Biochemist: The target is Prophage protein.
Target sequence: MYVGKQKNAVEINFMDSARFQSFTYQAEEDMGKEVDGKLTLVAGSIYPANDATAKGIVINDVDLSHGPQPVGVIVEGYIIKERLPETPTPEAIAAMKEIKFRTVTP
Starting binder: SEDEDERRFRQFSRSFNEFLQKNYPEFLKQNPEAAKAGEPEGPYQEFFHQQMQQFLENGPPGAREDFEAFLKNFRKFFED

Structure prediction before any mutation:
């Protein structure tokens, strides 16, 4: 449910399969890791770090080789913990108060 | 294949990041406080979503197909 101005087609598509909220933050070079020779913040990463400062989960890969870039971060919703590239620490989970982390067993 | 989906997901992200770089420095000059706030429906959020929409409409051939792979990869974090 959205209240406000205009919604674009991309935002609507994100909402079709799950109820979540995202903010846009700046990704900084020190958040990235080398991936195939490029400084990259990978989708599913914990923003800004996997610790008590955590705000949410990155939705897309970000190439930081040329400096800071905008990135979408999920701050509210249901996330399957086992599918993240890095397991959130207890401190990070506690900091992301509006995310419900699920565990899926085979 | 899952390997091909992963490659297309990364391709989409790289192409979109390059598209963003065209306008991001000017956006920051016009909105110096935007990157600090991270608010829904604020100028930074609107900029990001608008750029995504325009990339899909006016970007390189294959952008929409790469976006489908992006959605598939993105949804794996939320769905069974």
């Amino acid at each position: 449910m959205y209240v406000g101005k205009q919604k674009n087609a991309v935002e609507i598509n994100f909402m079709d399969s799950a109820r979540f909220q995202s903010f846009t933050y700046q990704a900084e070079e020190d958040m990235g890791k080398e991936v195939d020779g490029k400084l990259t913040l990978v989708a599913g990463s914990i923003y800004p770090a996997n610790d008590a400062t955590a705000k949410g989960i990155v939705i897309n890969d970000v190439d930081l080789s040329h400096g800071p870039q905008p990135v979408g971060v999920i701050v509210e919703g249901y996330i399957i913990k086992e599918r993240l590239p890095e397991t959130p620490t207890p401190e990070a989970i506690a900091a992301m108060k509006e995310i419900k982390f699920r565990t899926v067993t085979p | 294949s899952e390997d091909e989906d992963e490659r297309r997901f990364r391709q989409f992200s790289r192409s979109f990041n390059e598209f963003l770089q065209k306008n991001y420095p000017e956006f920051l000059k016009q909105n110096p406080e935007a990157a600090k706030a991270g608010e829904p429906e604020g100028p930074y959020q609107e900029f990001f979503h608008q750029q995504m929409q325009q990339f899909l409409e006016n970007g390189p051939p294959g952008a929409r197909e790469d976006f489908e792979a992006f959605l598939k990869n993105f949804r794996k974090f939320f769905e069974d």
Nothing here was tested at the bench; every gain or loss in binding is a model's prediction. The first edit is F48L, in the binder's second helix. What does trading Phe for Leu do?

Structural biologist: The predicted effect is negative. In the starting design, the binder's Phe48 lies against the target's Thr24, Pro70, Val71 and Gly72. With Leu, the model no longer settles on a reliable way for the two proteins to dock. Leu is greasy too, but shorter, so it probably fills this patch less well. The starting sequence remains the working design.

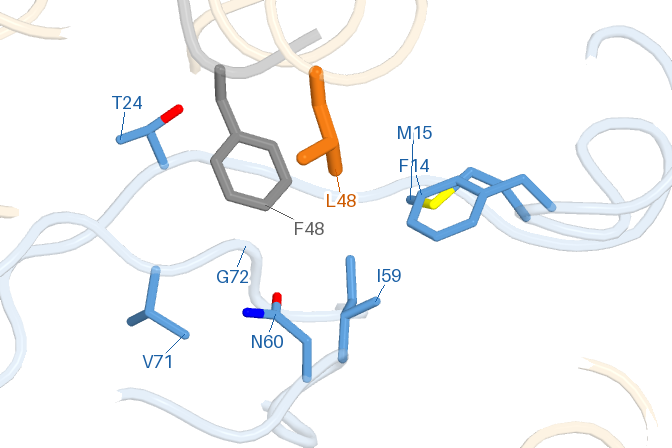
Close-up of F48L with the old side chain in gray, the new one in orange and target residues, including Thr24, Val71 and Gly72, in blue. Dashes in these pictures mark polar contacts in a single prediction; a bond that most other predictions lack is treated as absent in the text.

Biochemist: Next is R10E, in helix 1. That swaps a positive charge for a negative one.

Structural biologist: This mutant is less likely to bind, by the model. Arg10 of the binder only grazes the target's Asp61, yet with Glu the docking becomes uncertain. A likely reason is charge: Arg suits an acidic neighbor, while Glu would repel it. The edit is dropped.

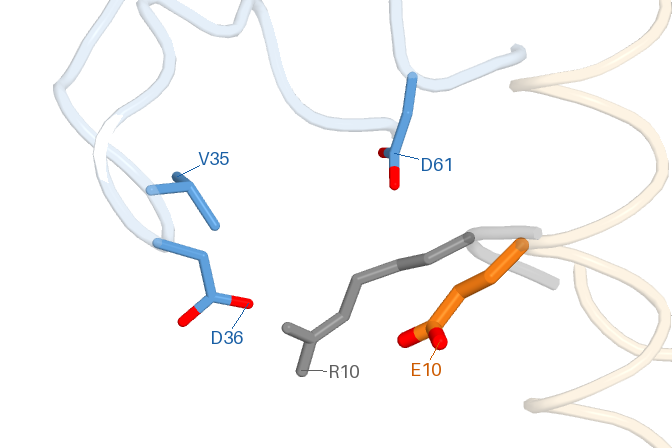
Close-up of R10E, with the target's Val35, Asp36 and Asp61.

Biochemist: Then E79Y, in the tail after helix 3. Does an aromatic ring help there?

Structural biologist: It is expected to be a weaker binder. Glu79 of the binder hydrogen-bonds through its backbone to the target's Arg83. Tyr could in principle keep that bond, but the model finds no dependable pose for the mutant. Losing a negative charge close to Arg83 may be part of the cost. Glu79 stays.

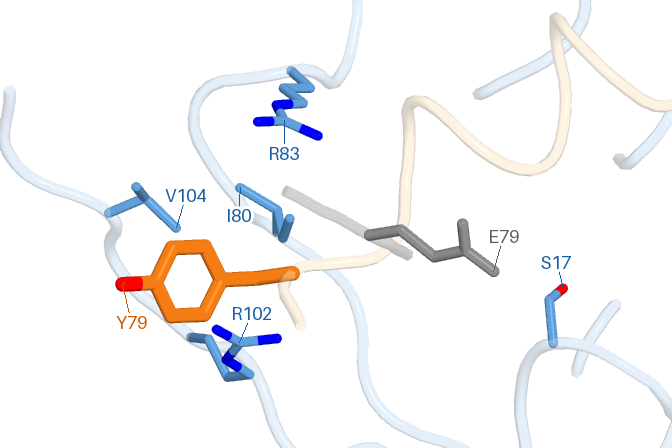
Close-up of E79Y laid onto the earlier design's pose, with the target's Ser17, Ile80, Arg83, Arg102 and Val104.

Biochemist: A35K puts a long, charged side chain into the loop between helices 1 and 2. What changes?

Structural biologist: Almost nothing: the mutant is predicted to bind about as well as the working design. Ala35 rests on the target's Gln26, and Lys35 makes no lasting contact. The binder's Tyr44 also loses its touch on Pro70. Lys is flexible and probably points into water, so little is gained or lost. Ala35 is kept.

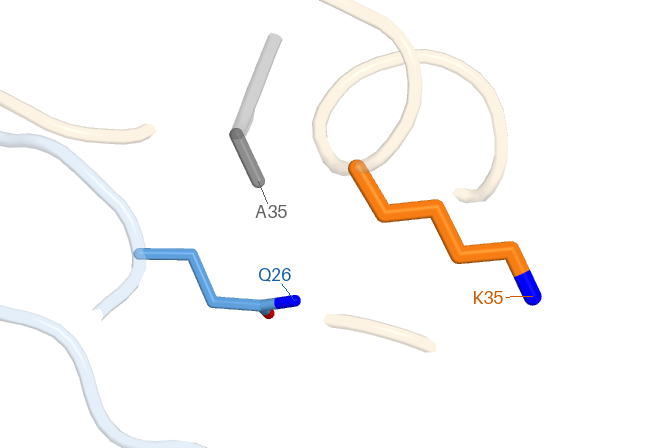
Close-up of A35K, with the target's Gln26.

Biochemist: Back to position 48, now with F48M. Met is unbranched and flexible.

Structural biologist: The model sees no real difference in binding. Met48 keeps the contacts with the target's Thr24 and Pro70 but gives up Val71 and Gly72. Elsewhere, the binder's His49 reaches Ile12 and its Phe74 reaches Met15. Met is longer than Leu, which may be why it holds on where Leu did not. With no gain, Phe48 stays.

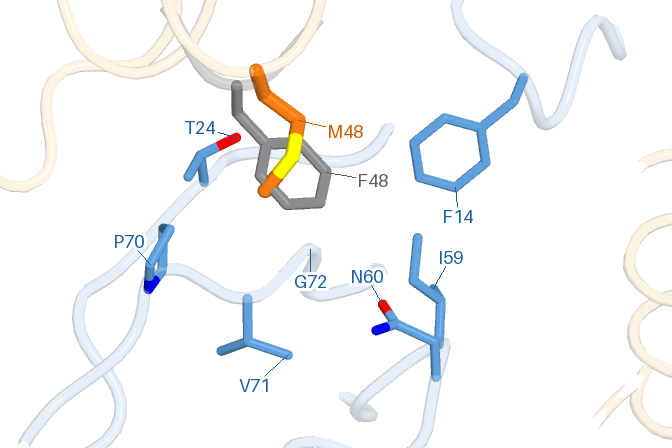
Close-up of F48M, with the target's Phe14, Thr24, Ile59, Asn60, Pro70, Val71 and Gly72.

Biochemist: D80W changes the binder's very last residue from an acid to a large aromatic.

Structural biologist: The predicted effect is negative. Asp80 sits at the fringe of the target's Ile80, Arg83, Arg102 and Val104, touching them only lightly. With Trp, the modelled docking is no longer trustworthy. Two of those neighbors are arginines, so removing the acid probably hurts. Asp80 remains.

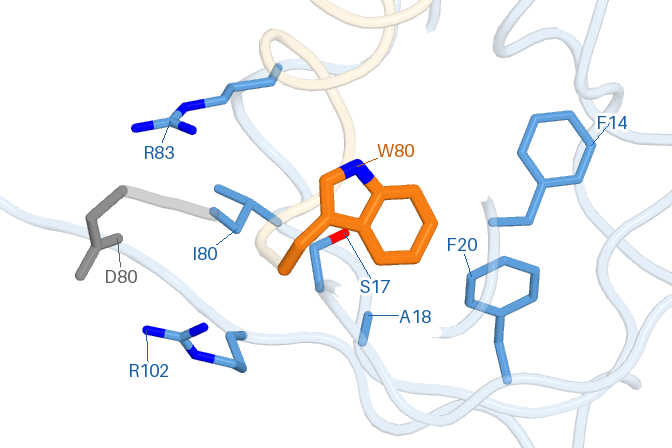
Close-up of D80W laid onto the earlier design's pose, with target residues including Phe14, Phe20, Arg83 and Arg102.

Biochemist: F67V is in helix 3. Does shrinking that ring matter?

Structural biologist: It does, by the model: the mutant is less likely to bind. That is hard to read from the interface, because Phe67 has no lasting contact with the target in the working design. Still, the pose becomes unreliable with Val. Phe67 may help hold the binder's own helices together, but the contacts cannot show that. The edit is not kept.

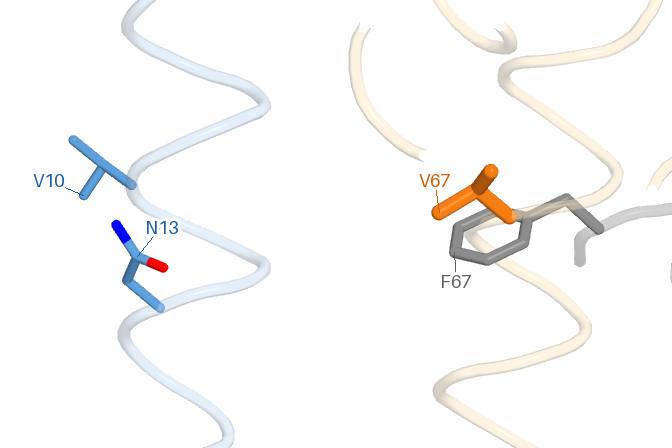
Close-up of F67V, with the target's Val10 and Asn13.

Biochemist: And H49E, in helix 2, one residue after Phe48?

Structural biologist: This mutant is predicted to bind more weakly. His49 makes no steady contact either, and with Glu the model loses confidence in the docking. The target's Glu11 and Asp16 are in the neighborhood, so an added negative charge may be unwelcome. His49 stays.

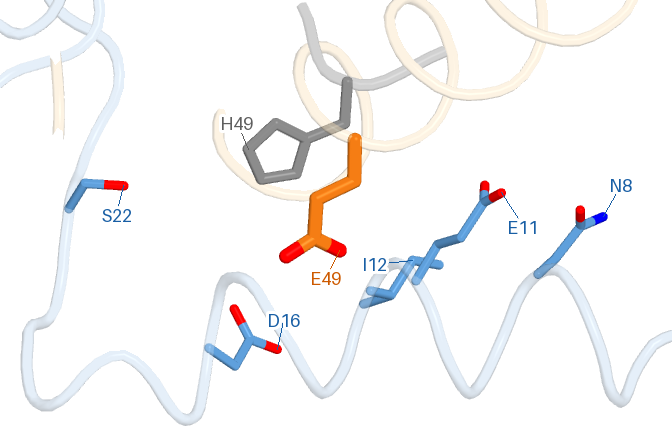
Close-up of H49E, with the target's Asn8, Glu11, Ile12, Asp16 and Ser22.

Biochemist: Y44L, also in helix 2, removes an aromatic ring and its hydroxyl.

Structural biologist: The mutant is expected to be a stronger binder. Tyr44 lies on the target's Thr24, Tyr25 and Pro70; Leu44 keeps the first two and lets go of Pro70. Meanwhile the binder's Gln45 presses on Thr24 and its His49 reaches Ile12. A smaller greasy residue may simply fit better here, though such modest contact changes don't prove it. Y44L is carried forward into the working design.

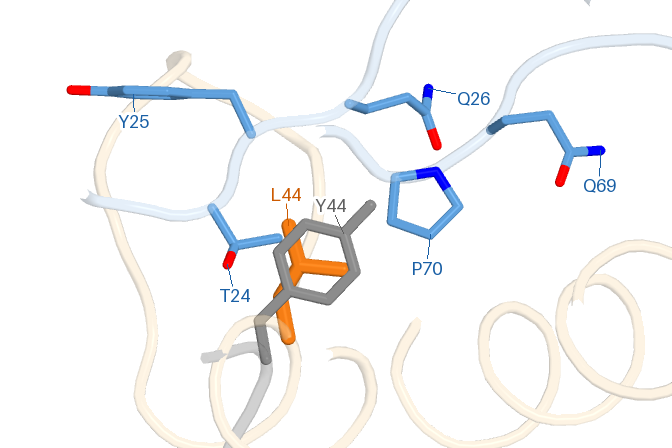
Close-up of Y44L, with the target's Thr24, Tyr25, Gln26, Gln69 and Pro70.

Biochemist: On that new background comes K76Y, near the end of helix 3.

Structural biologist: Binding is predicted to be about the same. Lys76 bonds to the target's Arg83 through its backbone, and Tyr76 keeps that bond while laying its side chain on Arg83 as well. The binder's Phe78 shifts, gaining Ile57 and Ile59 of the target but losing Tyr78. These changes seem to offset one another. Lys76 is retained.

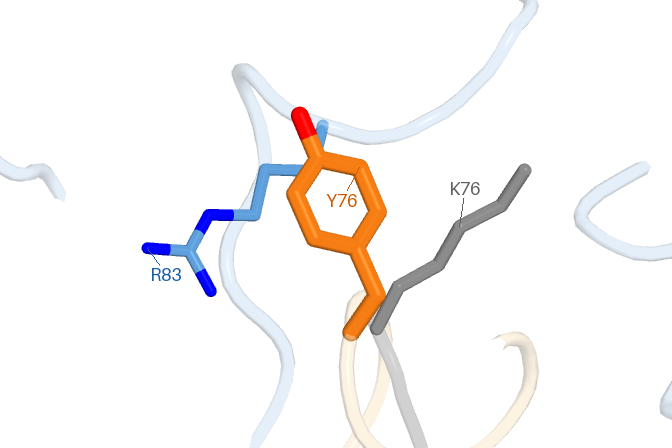
Close-up of K76Y, with the target's Arg83.

Biochemist: F78T replaces a big greasy side chain with a small polar one, close to the binder's C-terminus.

Structural biologist: By the model, this mutant is more likely to bind. Phe78 covers the target's Phe20, Ile74, Tyr78 and Ile79, whereas Thr78 only brushes that area. In exchange, Met52 and Gln53 of the binder land on Ile12, and its Glu57 hydrogen-bonds with Asn8. Perhaps the smaller residue lets helix 2 settle closer, but that is a guess. The working design now carries Y44L+F78T.

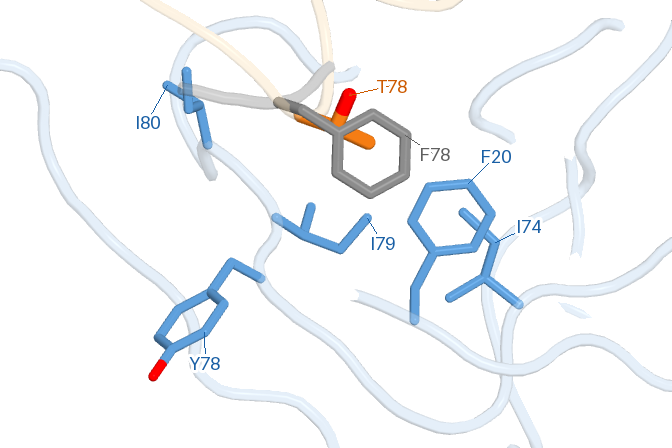
Close-up of F78T, with the target's Phe20, Ile74, Tyr78, Ile79 and Ile80.

Biochemist: Position 48 again: F48W, the largest side chain available.

Structural biologist: The predicted effect is negative. Trp48 holds the target's Thr24, Pro70 and Gly72 and adds Met15 and Ile59. But Gln45 loses its hydrogen bond to the backbone of Thr24, and Met52 and Gln53 come away from Ile12. The extra bulk probably displaces neighbors that were well placed. Phe48 stays.

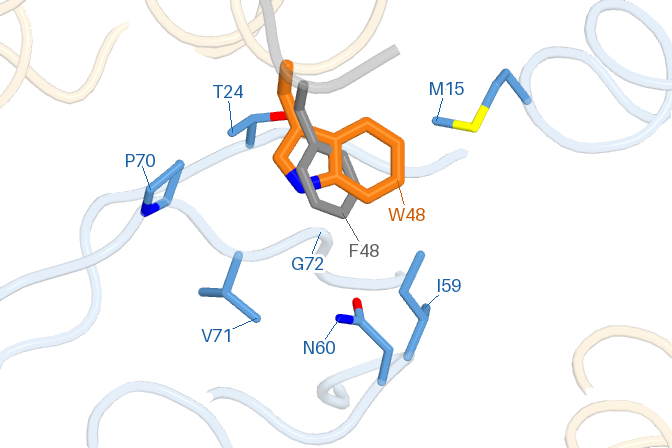
Close-up of F48W, with target residues including Met15, Thr24, Ile59, Pro70 and Gly72.

Biochemist: A37L enlarges a small residue in the loop before helix 2.

Structural biologist: It is predicted to bind more weakly. Ala37 rests against the target's Tyr25; Leu37 loses that and merely skims Thr24. More greasy surface brings no more contact here, probably because the site has little room for it. Ala37 is kept.

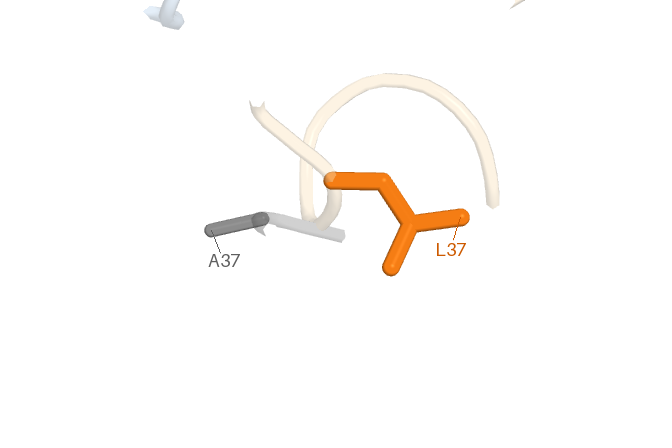
Close-up of A37L, with the old binder laid onto the new pose and no target residue close enough to be drawn.

Biochemist: E79Q is a gentler test of position 79 than Tyr: similar size, no charge.

Structural biologist: Even so, the mutant is expected to be a weaker binder. The backbone hydrogen bond to the target's Arg83 disappears, leaving faint touches on Ala18, Ile80 and Arg83. The helix 2 contacts with Ile12 and Asn8 go too. Since both neutral replacements fall short, the negative charge near Arg83 looks useful. Glu79 stays.

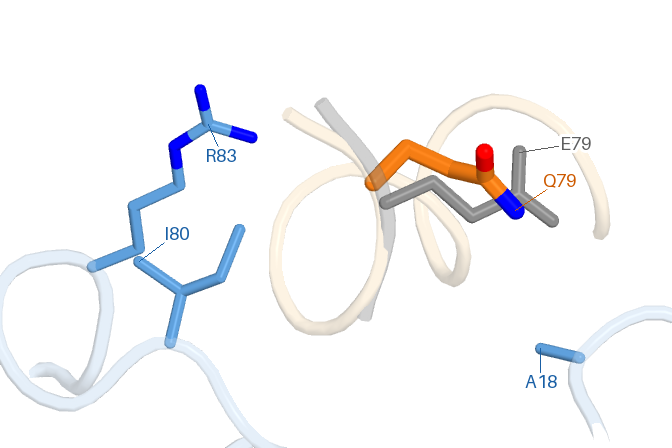
Close-up of E79Q, with the target's Ala18, Ile80 and Arg83.

Biochemist: Y24R, in helix 1, exchanges an aromatic ring for a charged chain.

Structural biologist: The model predicts a much weaker binder. Tyr24 hydrogen-bonds with the target's Gln26 and lies across Gln26, Pro68, Gln69 and Pro70. With Arg, no convincing pose survives. Aromatic rings pair well with prolines, and a charged, flexible chain is probably a poor substitute. Tyr24 stays.

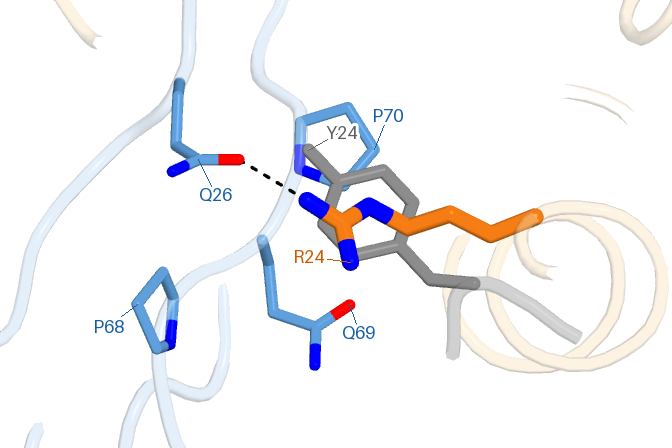
Close-up of Y24R, with the target's Gln26, Pro68, Gln69 and Pro70.

Biochemist: F74Y adds just one hydroxyl, in helix 3.

Structural biologist: That mutant is less likely to bind, by the model. Tyr74 touches the same target residues as Phe74: Phe20, Ile59 and Ile74. What vanishes is the set of helix 2 contacts with Ile12 and Asn8. The likely problem is a polar group placed among greasy neighbors. Phe74 is kept.

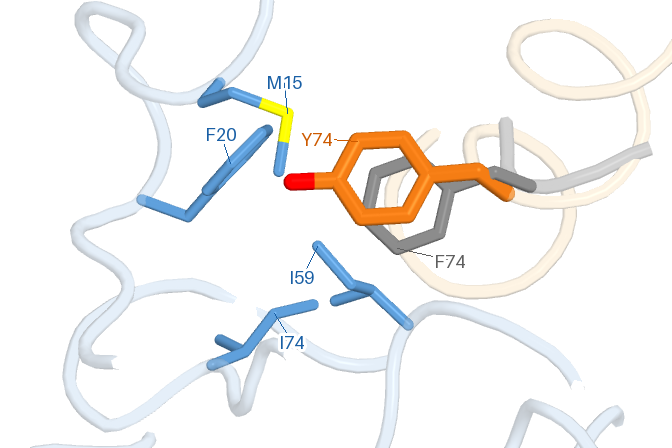
Close-up of F74Y, with the target's Met15, Phe20, Ile59 and Ile74.

Biochemist: S13H, in helix 1, gives a small polar residue a larger polar ring.

Structural biologist: It is predicted to bind more tightly. Ser13 hardly meets the target's Asp61, while His13 packs on it and hydrogen-bonds with both its side chain and its backbone. Some contacts are lost: Glu57 with Asn8, Arg64 with Glu11, and Phe74 with Phe20. The longer reach toward Asp61 probably outweighs them. The working design becomes Y44L+F78T+S13H.

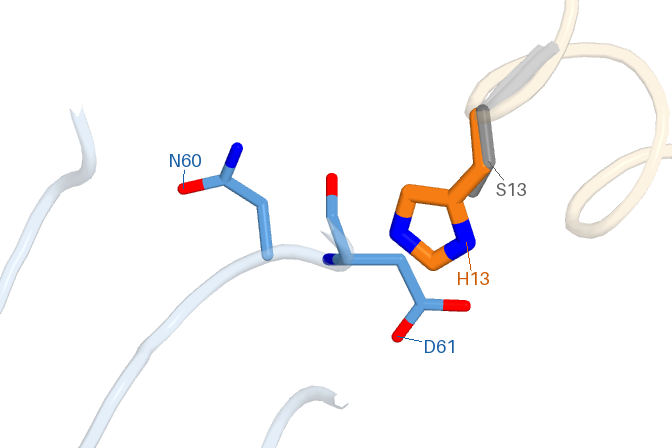
Close-up of S13H, with the target's Asn60 and Asp61.

Biochemist: F48L returns, now on this changed background. Does Leu fare differently?

Structural biologist: No, the predicted effect is strongly negative. Phe48 now spans the target's Phe14, Thr24, Pro70, Val71 and Gly72, and with Leu the docking again becomes unreliable. The shorter side chain probably still cannot cover this patch. Phe48 stays.

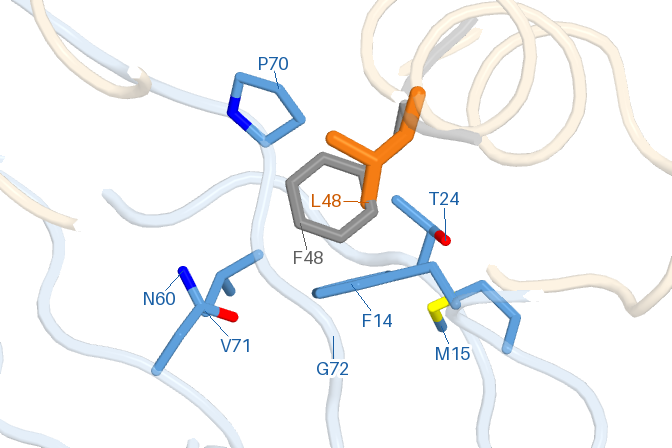
Close-up of F48L on the later background, with target residues including Phe14, Thr24, Pro70, Val71 and Gly72.

Biochemist: K76E reverses the charge where Tyr was tried.

Structural biologist: This one is expected to be a far weaker binder. The backbone bond to the target's Arg83 survives, but the whole pose shifts. His13 loses its bond to the Asp61 side chain, Gln21 its bond to Asp63, and Phe48 its contact with Val71. An acid near Arg83 might have been expected to help, so the contacts don't explain why the pose moves. Lys76 stays.

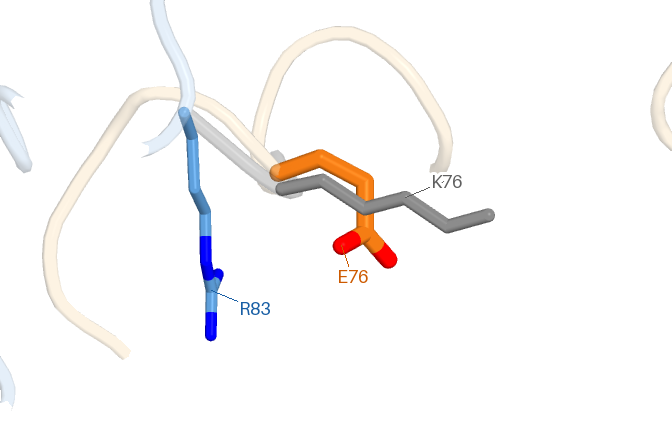
Close-up of K76E, with the target's Arg83.

Biochemist: So which design comes out on top?

Structural biologist: The best is the start plus Y44L+F78T+S13H, predicted to bind much more tightly than the starting design.
Best design: SEDEDERRFRQFHRSFNEFLQKNYPEFLKQNPEAAKAGEPEGPLQEFFHQQMQQFLENGPPGAREDFEAFLKNFRKFTED

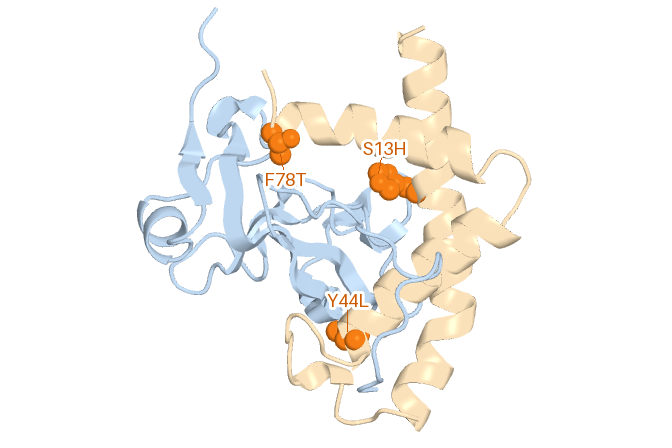
The whole complex, with the target in pale blue, the binder in pale orange and the side chains that differ from the start as orange spheres.

Biochemist: What does this target want from a binder?

Structural biologist: The predictions favor three things. First, helix 1 should bring polar side chains to the acidic stretch at Asp61 and Asp63: His13, Asn17 and Gln21 all hydrogen-bond there. Tyr24 then covers Gln26 and the prolines, and Arg is a poor replacement.

Second, the greasy patch needs side chains of the right size. At 48, Phe is best kept: Met roughly matches it, Leu is too short and Trp seems too big. Phe74 should stay free of a hydroxyl. Bulk is not always better, since Leu beats Tyr at 44, Thr beats Phe at 78, and Ala37 should stay small.

Third, the C-terminal end should keep its acids, Glu79 and Asp80, near Arg83 and Arg102. That isn't a license to add acids elsewhere: Glu is predicted to hurt at 10, 49 and 76, for reasons that are least clear at 76. Phe67 also merits keeping, though its role is uncertain.